Mutating a nanobody against a LuxR-type helix-turn-helix protein

The target is an HTH LuxR-type domain-containing protein from Pedobacter, or possibly one domain of it: MMNEPKIKSALYTKMPAELRRVKIFSSRELEILRLLAEGLDSKQIGEVLYLSTLTVRKHRQNMQIRHRCSNTAALISFAFRSGFLT

The starting nanobody is: QVQLQESGGGLVQTGGSLRLSCKASGRTLNIHVVAWSRQAPGKQREFVASINVLSGSTYYSGSVKGRFTVSRDNAKETVYLQMNDLKPEDSAVYYCAAIPKRRRRLRSGRRVYWGRGTQVTVSS

Predicted structure:
């Protein structure tokens, strides 16, 4: 189970925004995030990006785990607060 | 049902511009997002840009950001893709897709409506 230690949290909040963008999300992940923010589900996203529903779900899960977000809404909120979505 | 028709494709030189149109007809009131994708021969279809037709929010893939602009004319039920500074790697069939708002029993999230596509060819 991933722990949210103070050290890791502090590192993310202290990184310059430009470096966080480069390190935090890939181009494919940003495409998925934008479509999630528009309210599409994994099947719709897969149809638009030509990915399987399972592949999209794996990307979503990996992003949620990596950024310690408990659900999609938290992940989207994080992306907006961090400047990756506008 | 939603029907989509792309137009505006053609042959253009590197560095040139084209504007694609995606005209929607039918039950467009349920349409939430319109997206542009493209597919070159022998390659997988890839996302290009999208617009939320209610809010006007737009998003672009990294490969086209700064060169392409998506917009909408609600009165004409048409979405546009302005393509500037075109490169040979932009050559593809461009498709628009309409993504309906999610609905309870219809599983509308399972259906994306696609147009027939319009060819864009960028020569050197």
């Amino acid at each position: 189970m991933m722990n949210e230690p103070k050290i890791k949290s502090a590192l993310y909040t202290k990184m310059p925004a430009e470096l966080r963008r480069v390190k935090i999300f890939s181009s494919r992940e940003l495409e998925i995030l934008r479509l999630l923010a528009e309210g599409l589900d994994s099947k719709q996203i897969g149809e638009v990006l030509y990915l399987s529903t399972l592949t999209v779900r794996k990307h979503r899960q990996n992003m949620q785990i990596r950024h310690r977000c408990s659900n999609t809404a938290a992940l989207i909120s994080f992306a907006f607060r961090s400047g990756f979505l506008t | 049902q939603v029907q989509l028709q792309e137009s505006g494709g053609g042959l253009v030189q590197t560095g040139g511009s084209l504007r694609l149109s995606c005209k929607a007809s039918g039950r467009t009131l349920n349409i939430h997002v319109v997206a542009w994708s493209r597919q070159a021969p022998g390659k997988q279809r890839e996302f290009v840009a999208s617009i939320n037709v209610l809010s006007g929010s737009t998003y672009y893939s990294g490969s086209v950001k700064g060169r392409f602009t998506v917009s909408r004319d609600n009165a004409k039920e048409t979405v546009y893709l302005q393509m500037n500074d075109l490169k040979p790697e932009d050559s593809a069939v461009y498709y628009c897709a309409a993504i309906p708002k999610r609905r309870r029993r219809l599983r509308s999230g399972r259906r994306v409506y696609w147009g027939r596509g319009t060819q864009v060819t960028v020569s050197s």

The target site runs from helical Glu31, Arg34, Leu35 and Glu38, through a loop of Gly39, Leu40 and Asp41, to helical Lys43, Gln44, Glu47, Val48 and Leu49, with Tyr50 in the next loop. Numbering is sequential along each chain, with no antibody scheme. All structures and binding outcomes here are computed rather than measured. Each design is compared with its parent, the best sequence so far, beginning with a nanobody that the model cannot place confidently on the target.

The sequence containing Y59L, in CDR2, is predicted to bind more tightly. The nanobody now settles into a defined position, with Leu59 against the target's Arg34. A compact aliphatic group may suit the hydrocarbon stem of that arginine better than a tyrosine ring does. This design becomes the parent.

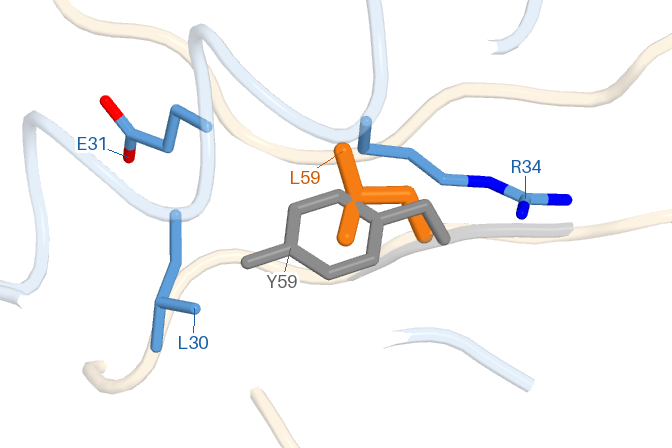
Y59L near the target's Leu30, Glu31 and Arg34, with the old side chain gray, the new one orange and target residues blue. Only one of the repeated predictions is pictured each time, with dashes for its possible hydrogen bonds; the discussion ignores those that don't recur across predictions.

The S57G variant's affinity is estimated to be close to the parent's. Ser57 in CDR2 only grazes the target's Arg34 and Glu38, and glycine still grazes Glu38, so the hydroxyl seems to add little at this stage. Serine stays.

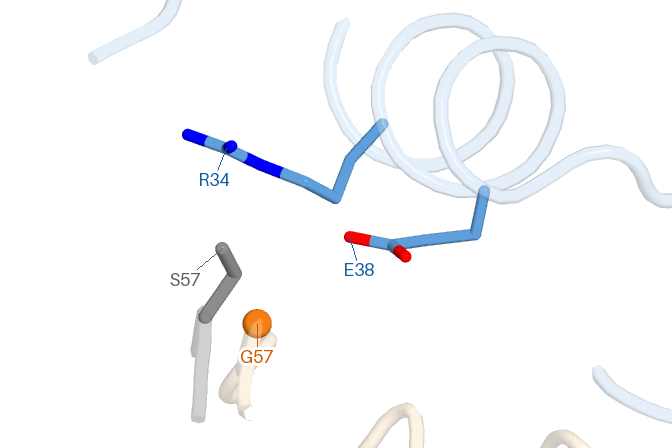
S57G beside the target's Arg34 and Glu38.

Given R110K, in CDR3, the model expects essentially unaltered binding. Arg110 brushes the target's Asp41, whereas lysine finds no steady partner. Elsewhere, the nanobody's Gln44 meets the target's Tyr50, but its Arg111 approaches the like charge of the target's Lys43, and these effects may offset each other. The parent stands.

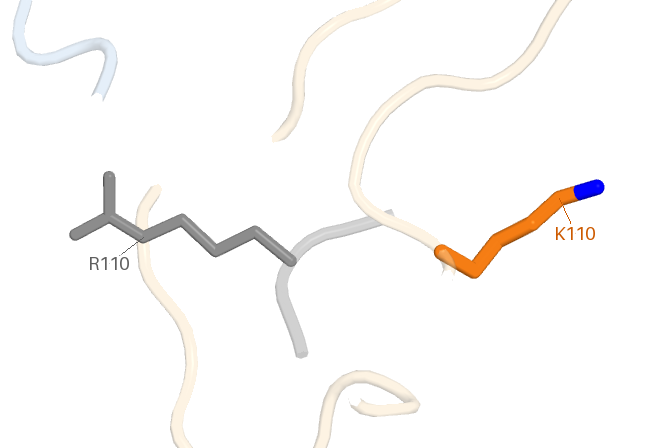
R110K, with the old binder laid onto the new pose and no target residue close enough to draw.

When S57D is introduced, predicted binding declines sharply. Serine's light contact with the target's Arg34 and Glu38 gives way to an uncertain placement of the whole nanobody. Since glycine is tolerated, the likely problem is the added carboxylate, which Glu38 would repel. The mutation is dropped.

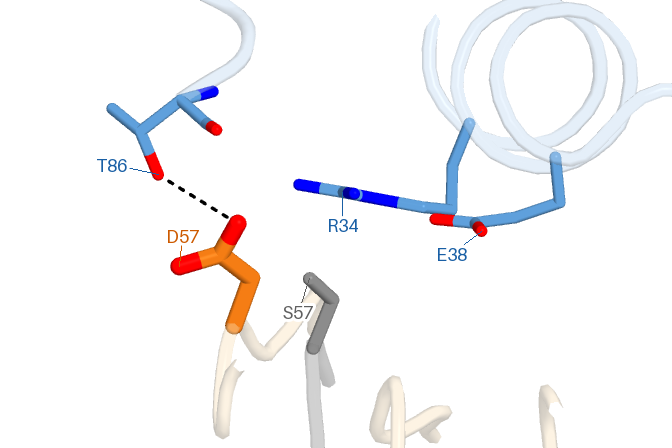
S57D with the target's Arg34, Glu38 and Thr86.

The sequence containing T58L is predicted to bind about as tightly as the parent. Neither side chain at this CDR2 position holds a steady contact with the target, and although the nanobody shifts, Thr58 is retained.

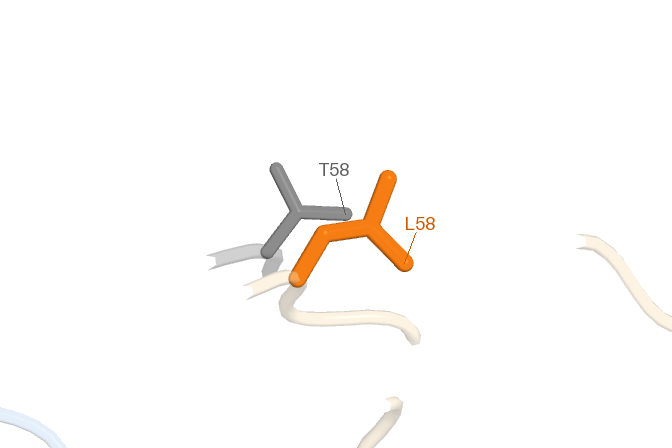
T58L, with no target residue near enough to be drawn.

The R110N variant's estimated affinity is also close to the parent's. It trades arginine's faint contact with the target's Asp41 for a backbone hydrogen bond to the target's Gln44. Apparently this parent does not depend on the charge at 110, and it remains unchanged.

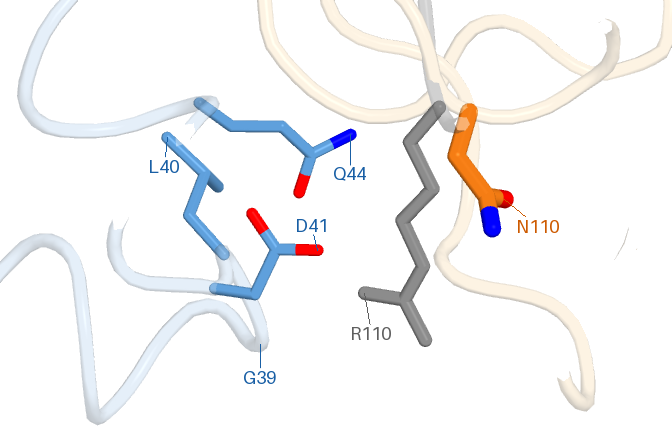
R110N near the target's Gly39, Leu40, Asp41 and Gln44.

Given S57F/L59I, the model expects diminished binding. The parent's contacts with the target's Arg34 and Glu38 are replaced by no reliable arrangement. Phenylalanine may be too bulky, or isoleucine's branch near the backbone may spoil the fit on Arg34; the pair cannot tell us which. Both are discarded.

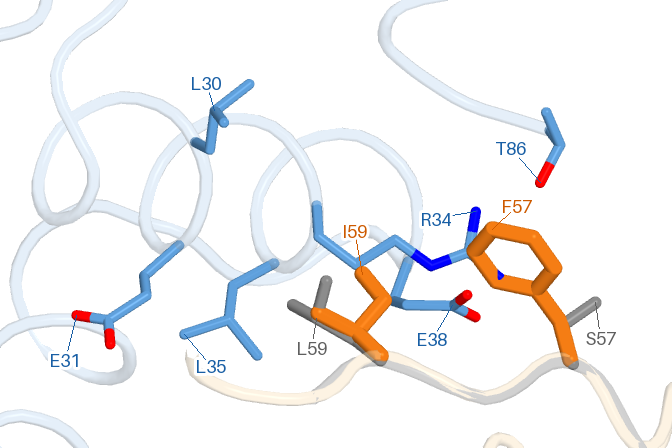
S57F/L59I laid onto the parent's pose, near the target's Glu31, Arg34, Leu35 and Glu38.

When N52R enters CDR2, predicted binding falls steeply. Asn52 hydrogen-bonds to the target's Glu38, and with arginine the model no longer finds a convincing complex. An opposite charge looks attractive on paper, but the long side chain probably cannot fit where the short amide does. Asn52 stays.

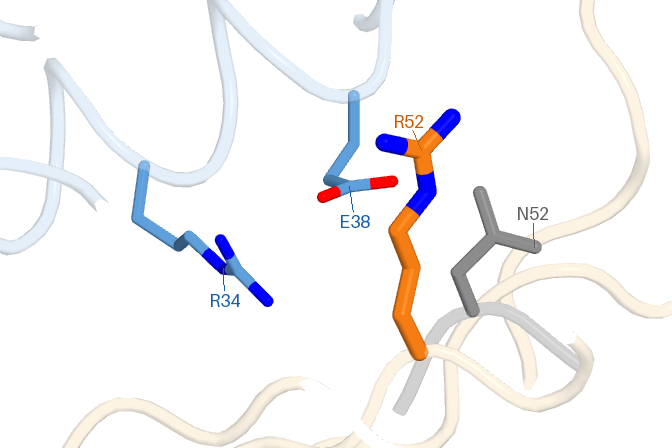
N52R beside the target's Arg34 and Glu38.

The sequence containing H32F/R111P is predicted to bind more tightly. In CDR1, His32 only skims the target's Glu38, while Phe32 lies against its Gly39 and Leu40, a plausible seat for a nonpolar ring. Position 111 has no steady contact before or after, though proline may stiffen CDR3. The nanobody's Gln44 also reaches the target's Tyr50. Neither mutation can be credited alone, and both pass into the new parent.

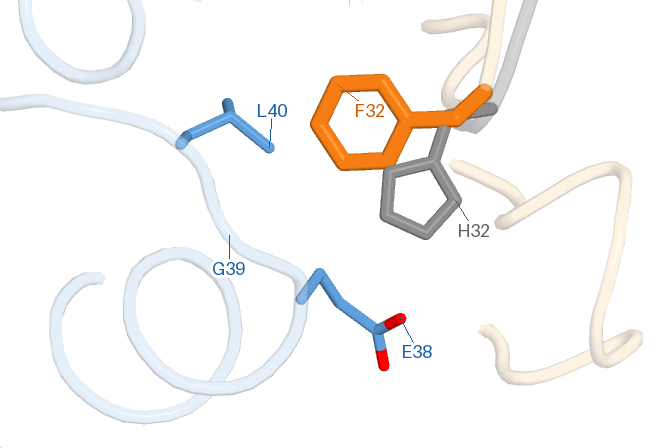
H32F with the target's Glu38, Gly39 and Leu40.

The I99N/R102Q variant's affinity is estimated to be far below the parent's. In the parent's CDR3, Ile99 rests on the target's Leu40, Gln44 and Val48, and Arg102 just reaches that same Gln44. The variant has no dependable placement. A polar amide on a largely greasy patch is a plausible cause, but R102Q may contribute. Neither is kept.

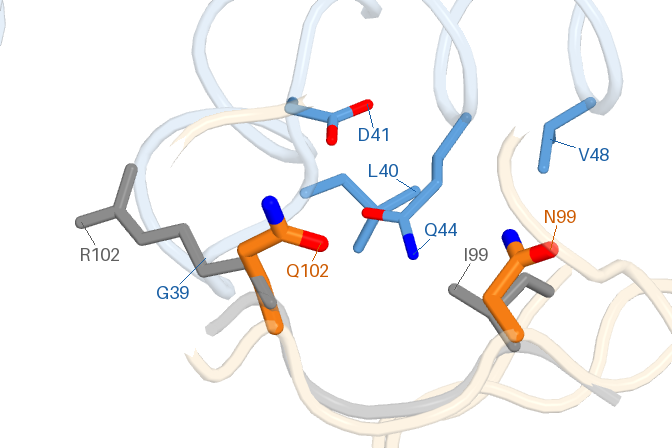
I99N/R102Q laid onto the parent's pose, near the target's Leu40, Gln44 and Val48.

Given P100D, in CDR3, the model expects weaker binding. Aspartate preserves proline's backbone hydrogen bond to the target's Gln44, and the nanobody's Val112 gains contact with that residue. These contacts do not explain the decline. The parent keeps Pro100.

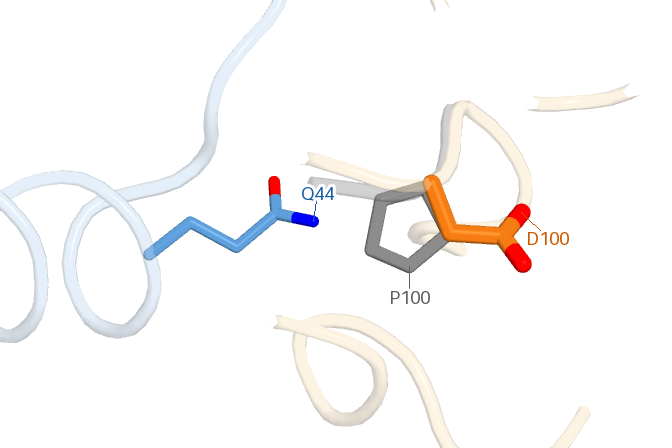
P100D beside the target's Gln44.

When L29D/L54N/I99A is introduced, predicted binding improves. Positions 29 in CDR1 and 54 in CDR2 make no steady target contact in either form. Ala99 gives up isoleucine's packing on the target's Leu40 and Val48 and only grazes its Gln44. Meanwhile the nanobody's Val112 packs on that glutamine and its Trp114 hydrogen-bonds to the target's Glu47. A smaller residue at 99 may let CDR3 settle differently, though the three effects are not separated. All three carry forward.

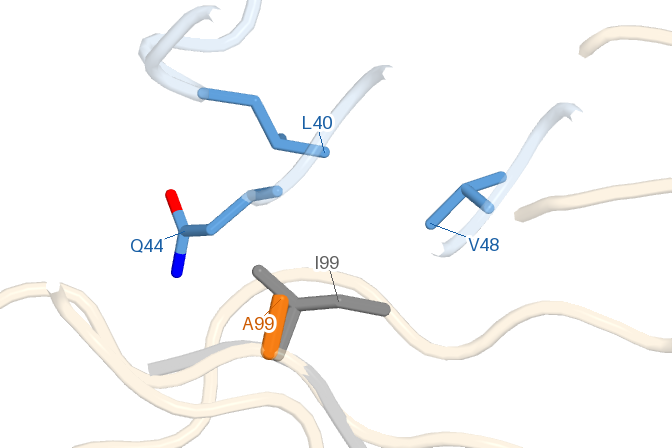
I99A with the target's Leu40, Gln44 and Val48.

The sequence containing P100D, now made on this newer parent, is predicted to bind more tightly. Position 100 again keeps its backbone hydrogen bond to the target's Gln44, but this time the nanobody's Arg110 and Pro111 add backbone bonds to the same residue. Removing proline's constraint may help only when the surrounding sequence lets the loop rearrange. A mutation's effect can thus reverse with its background, and this design becomes the parent.

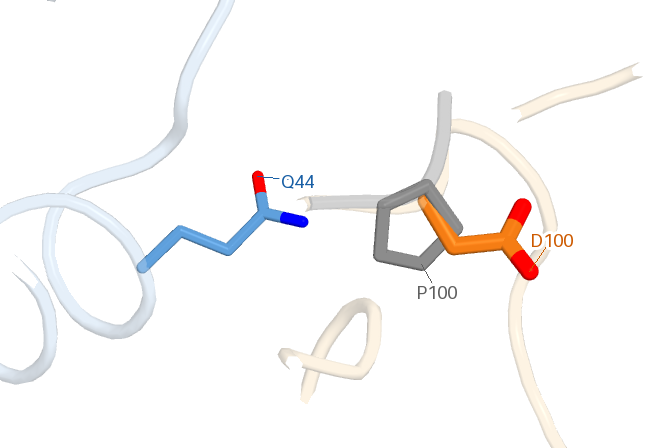
P100D in the newer parent, beside the target's Gln44.

The V33K variant's affinity is estimated to be much lower than the parent's. Val33 in CDR1 sits on the target's Leu40, and with lysine the model loses confidence in the complex. Burying a long, charged side chain against leucine is probably costly. Valine stays.

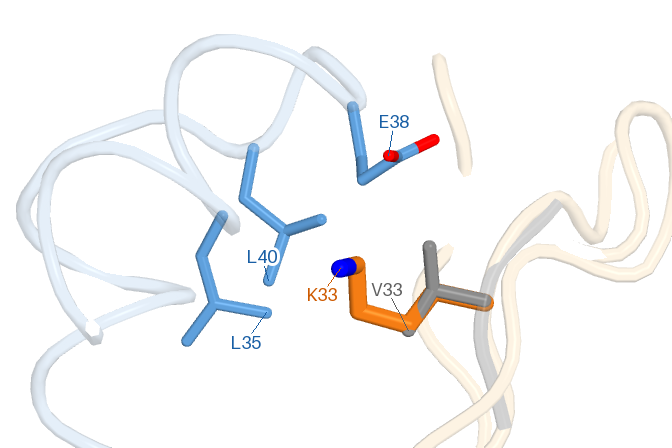
V33K laid onto the parent's pose, near the target's Leu35, Glu38 and Leu40.

Given R110L, the model expects diminished binding. By now Arg110 forms a salt bridge with the target's Asp41 and hydrogen bonds to its Gln44 and the backbone of its Gly39. Leucine packs on Asp41 and Gln44 and makes backbone bonds to Asp41 and Lys43, but cannot supply the charge pair. The nanobody's Leu59 also loses the target's Glu31. Arginine, replaceable earlier, seems to matter once this polar network exists, and it is retained.

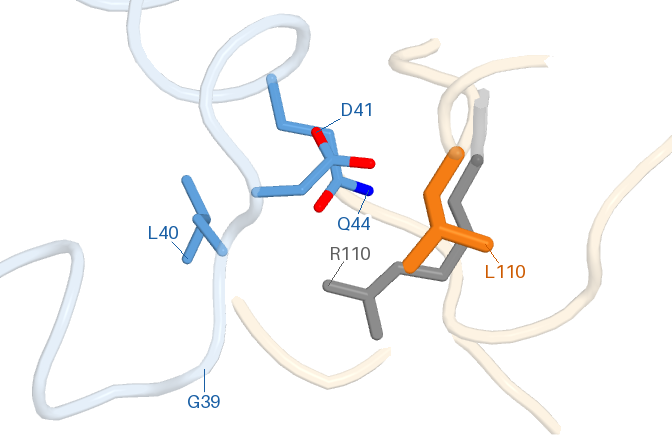
R110L with the target's Gly39, Leu40, Asp41 and Gln44.

When A99V is introduced, predicted binding holds steady. In this parent Ala99 packs on the target's Leu40. Valine touches the target's Gln44 as well, and the nanobody's Thr58 gains a backbone hydrogen bond to the target's Arg34. Extra contacts bring no clear benefit, so alanine remains.

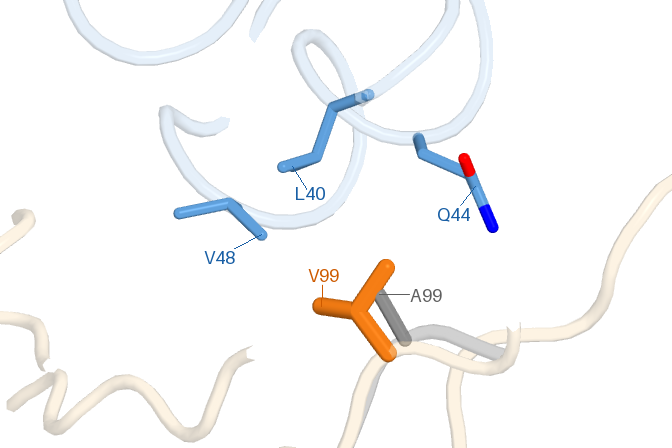
A99V near the target's Leu40, Gln44 and Val48.

The sequence containing N52F/L59I/G109P is predicted to bind far more loosely. In the parent, Asn52 hydrogen-bonds to the target's Glu38, Leu59 covers its Glu31, Arg34 and Leu35, and Gly109 in CDR3 brushes its Asp41. The variant cannot be placed with confidence. A lost hydrogen bond, altered branching or a constrained backbone could each be responsible, and all three mutations are discarded.

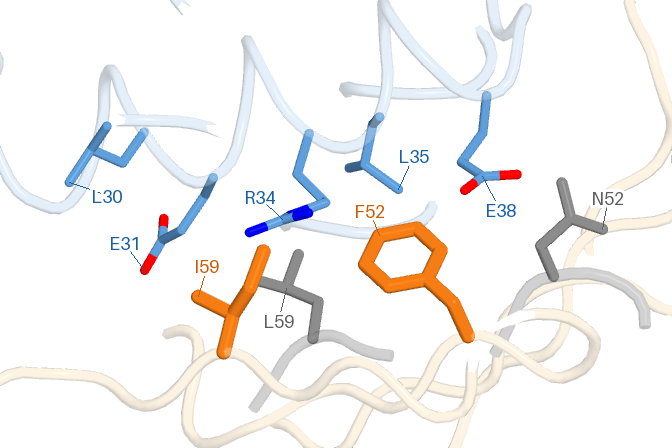
N52F and L59I near the target's Glu31, Arg34, Leu35 and Glu38.

The best design overall carries L29D/H32F/L54N/Y59L/I99A/P100D/R111P. It has a confidently modelled interface and is predicted to bind far better than the start. Its sequence is: QVQLQESGGGLVQTGGSLRLSCKASGRTDNIFVVAWSRQAPGKQREFVASINVNSGSTLYSGSVKGRFTVSRDNAKETVYLQMNDLKPEDSAVYYCAAADKRRRRLRSGRPVYWGRGTQVTVSS

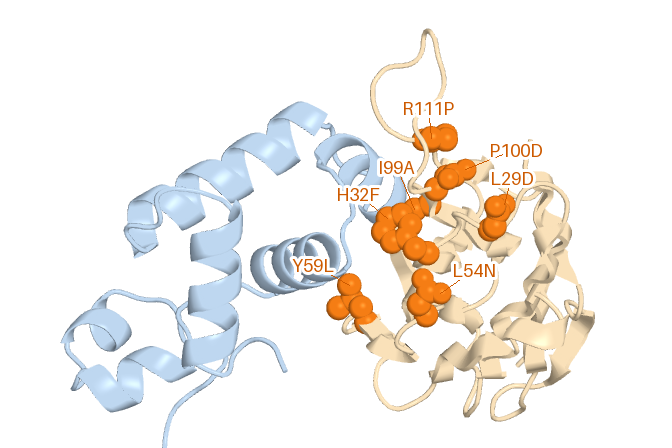
The final complex, with the target pale blue, the nanobody pale orange and side chains that differ from the start as orange spheres.

Against this target, the predictions favor nonpolar packing bordered by well-placed polar bonds. The nanobody's Phe32, Val33 and a small aliphatic residue at 99, alanine or valine, cover the target's Leu40, while its Leu59 lies across the target's Glu31, Arg34 and Leu35. The target's Glu38 takes hydrogen bonds from the short, neutral Asn52 and Ser57. In CDR3, Arg110 pairs with the target's Asp41, and positions 100, 110 and 111 make backbone bonds to its Gln44, with Asp100 favored only in the later background. Positions never mutated complete the interface: the nanobody's Ala35 and Phe47 meet the target's Val48, its Gln44 and Arg45 meet the target's Tyr50, and its Val112 and Trp114 meet the target's Glu47.

The predictions argue against lysine at 33, arginine at 52, aspartate at 57 and leucine at 110 once the polar network has formed. Phenylalanine at 52 or 57, isoleucine at 59 and asparagine at 99 are also suspect, though each appears only alongside other mutations.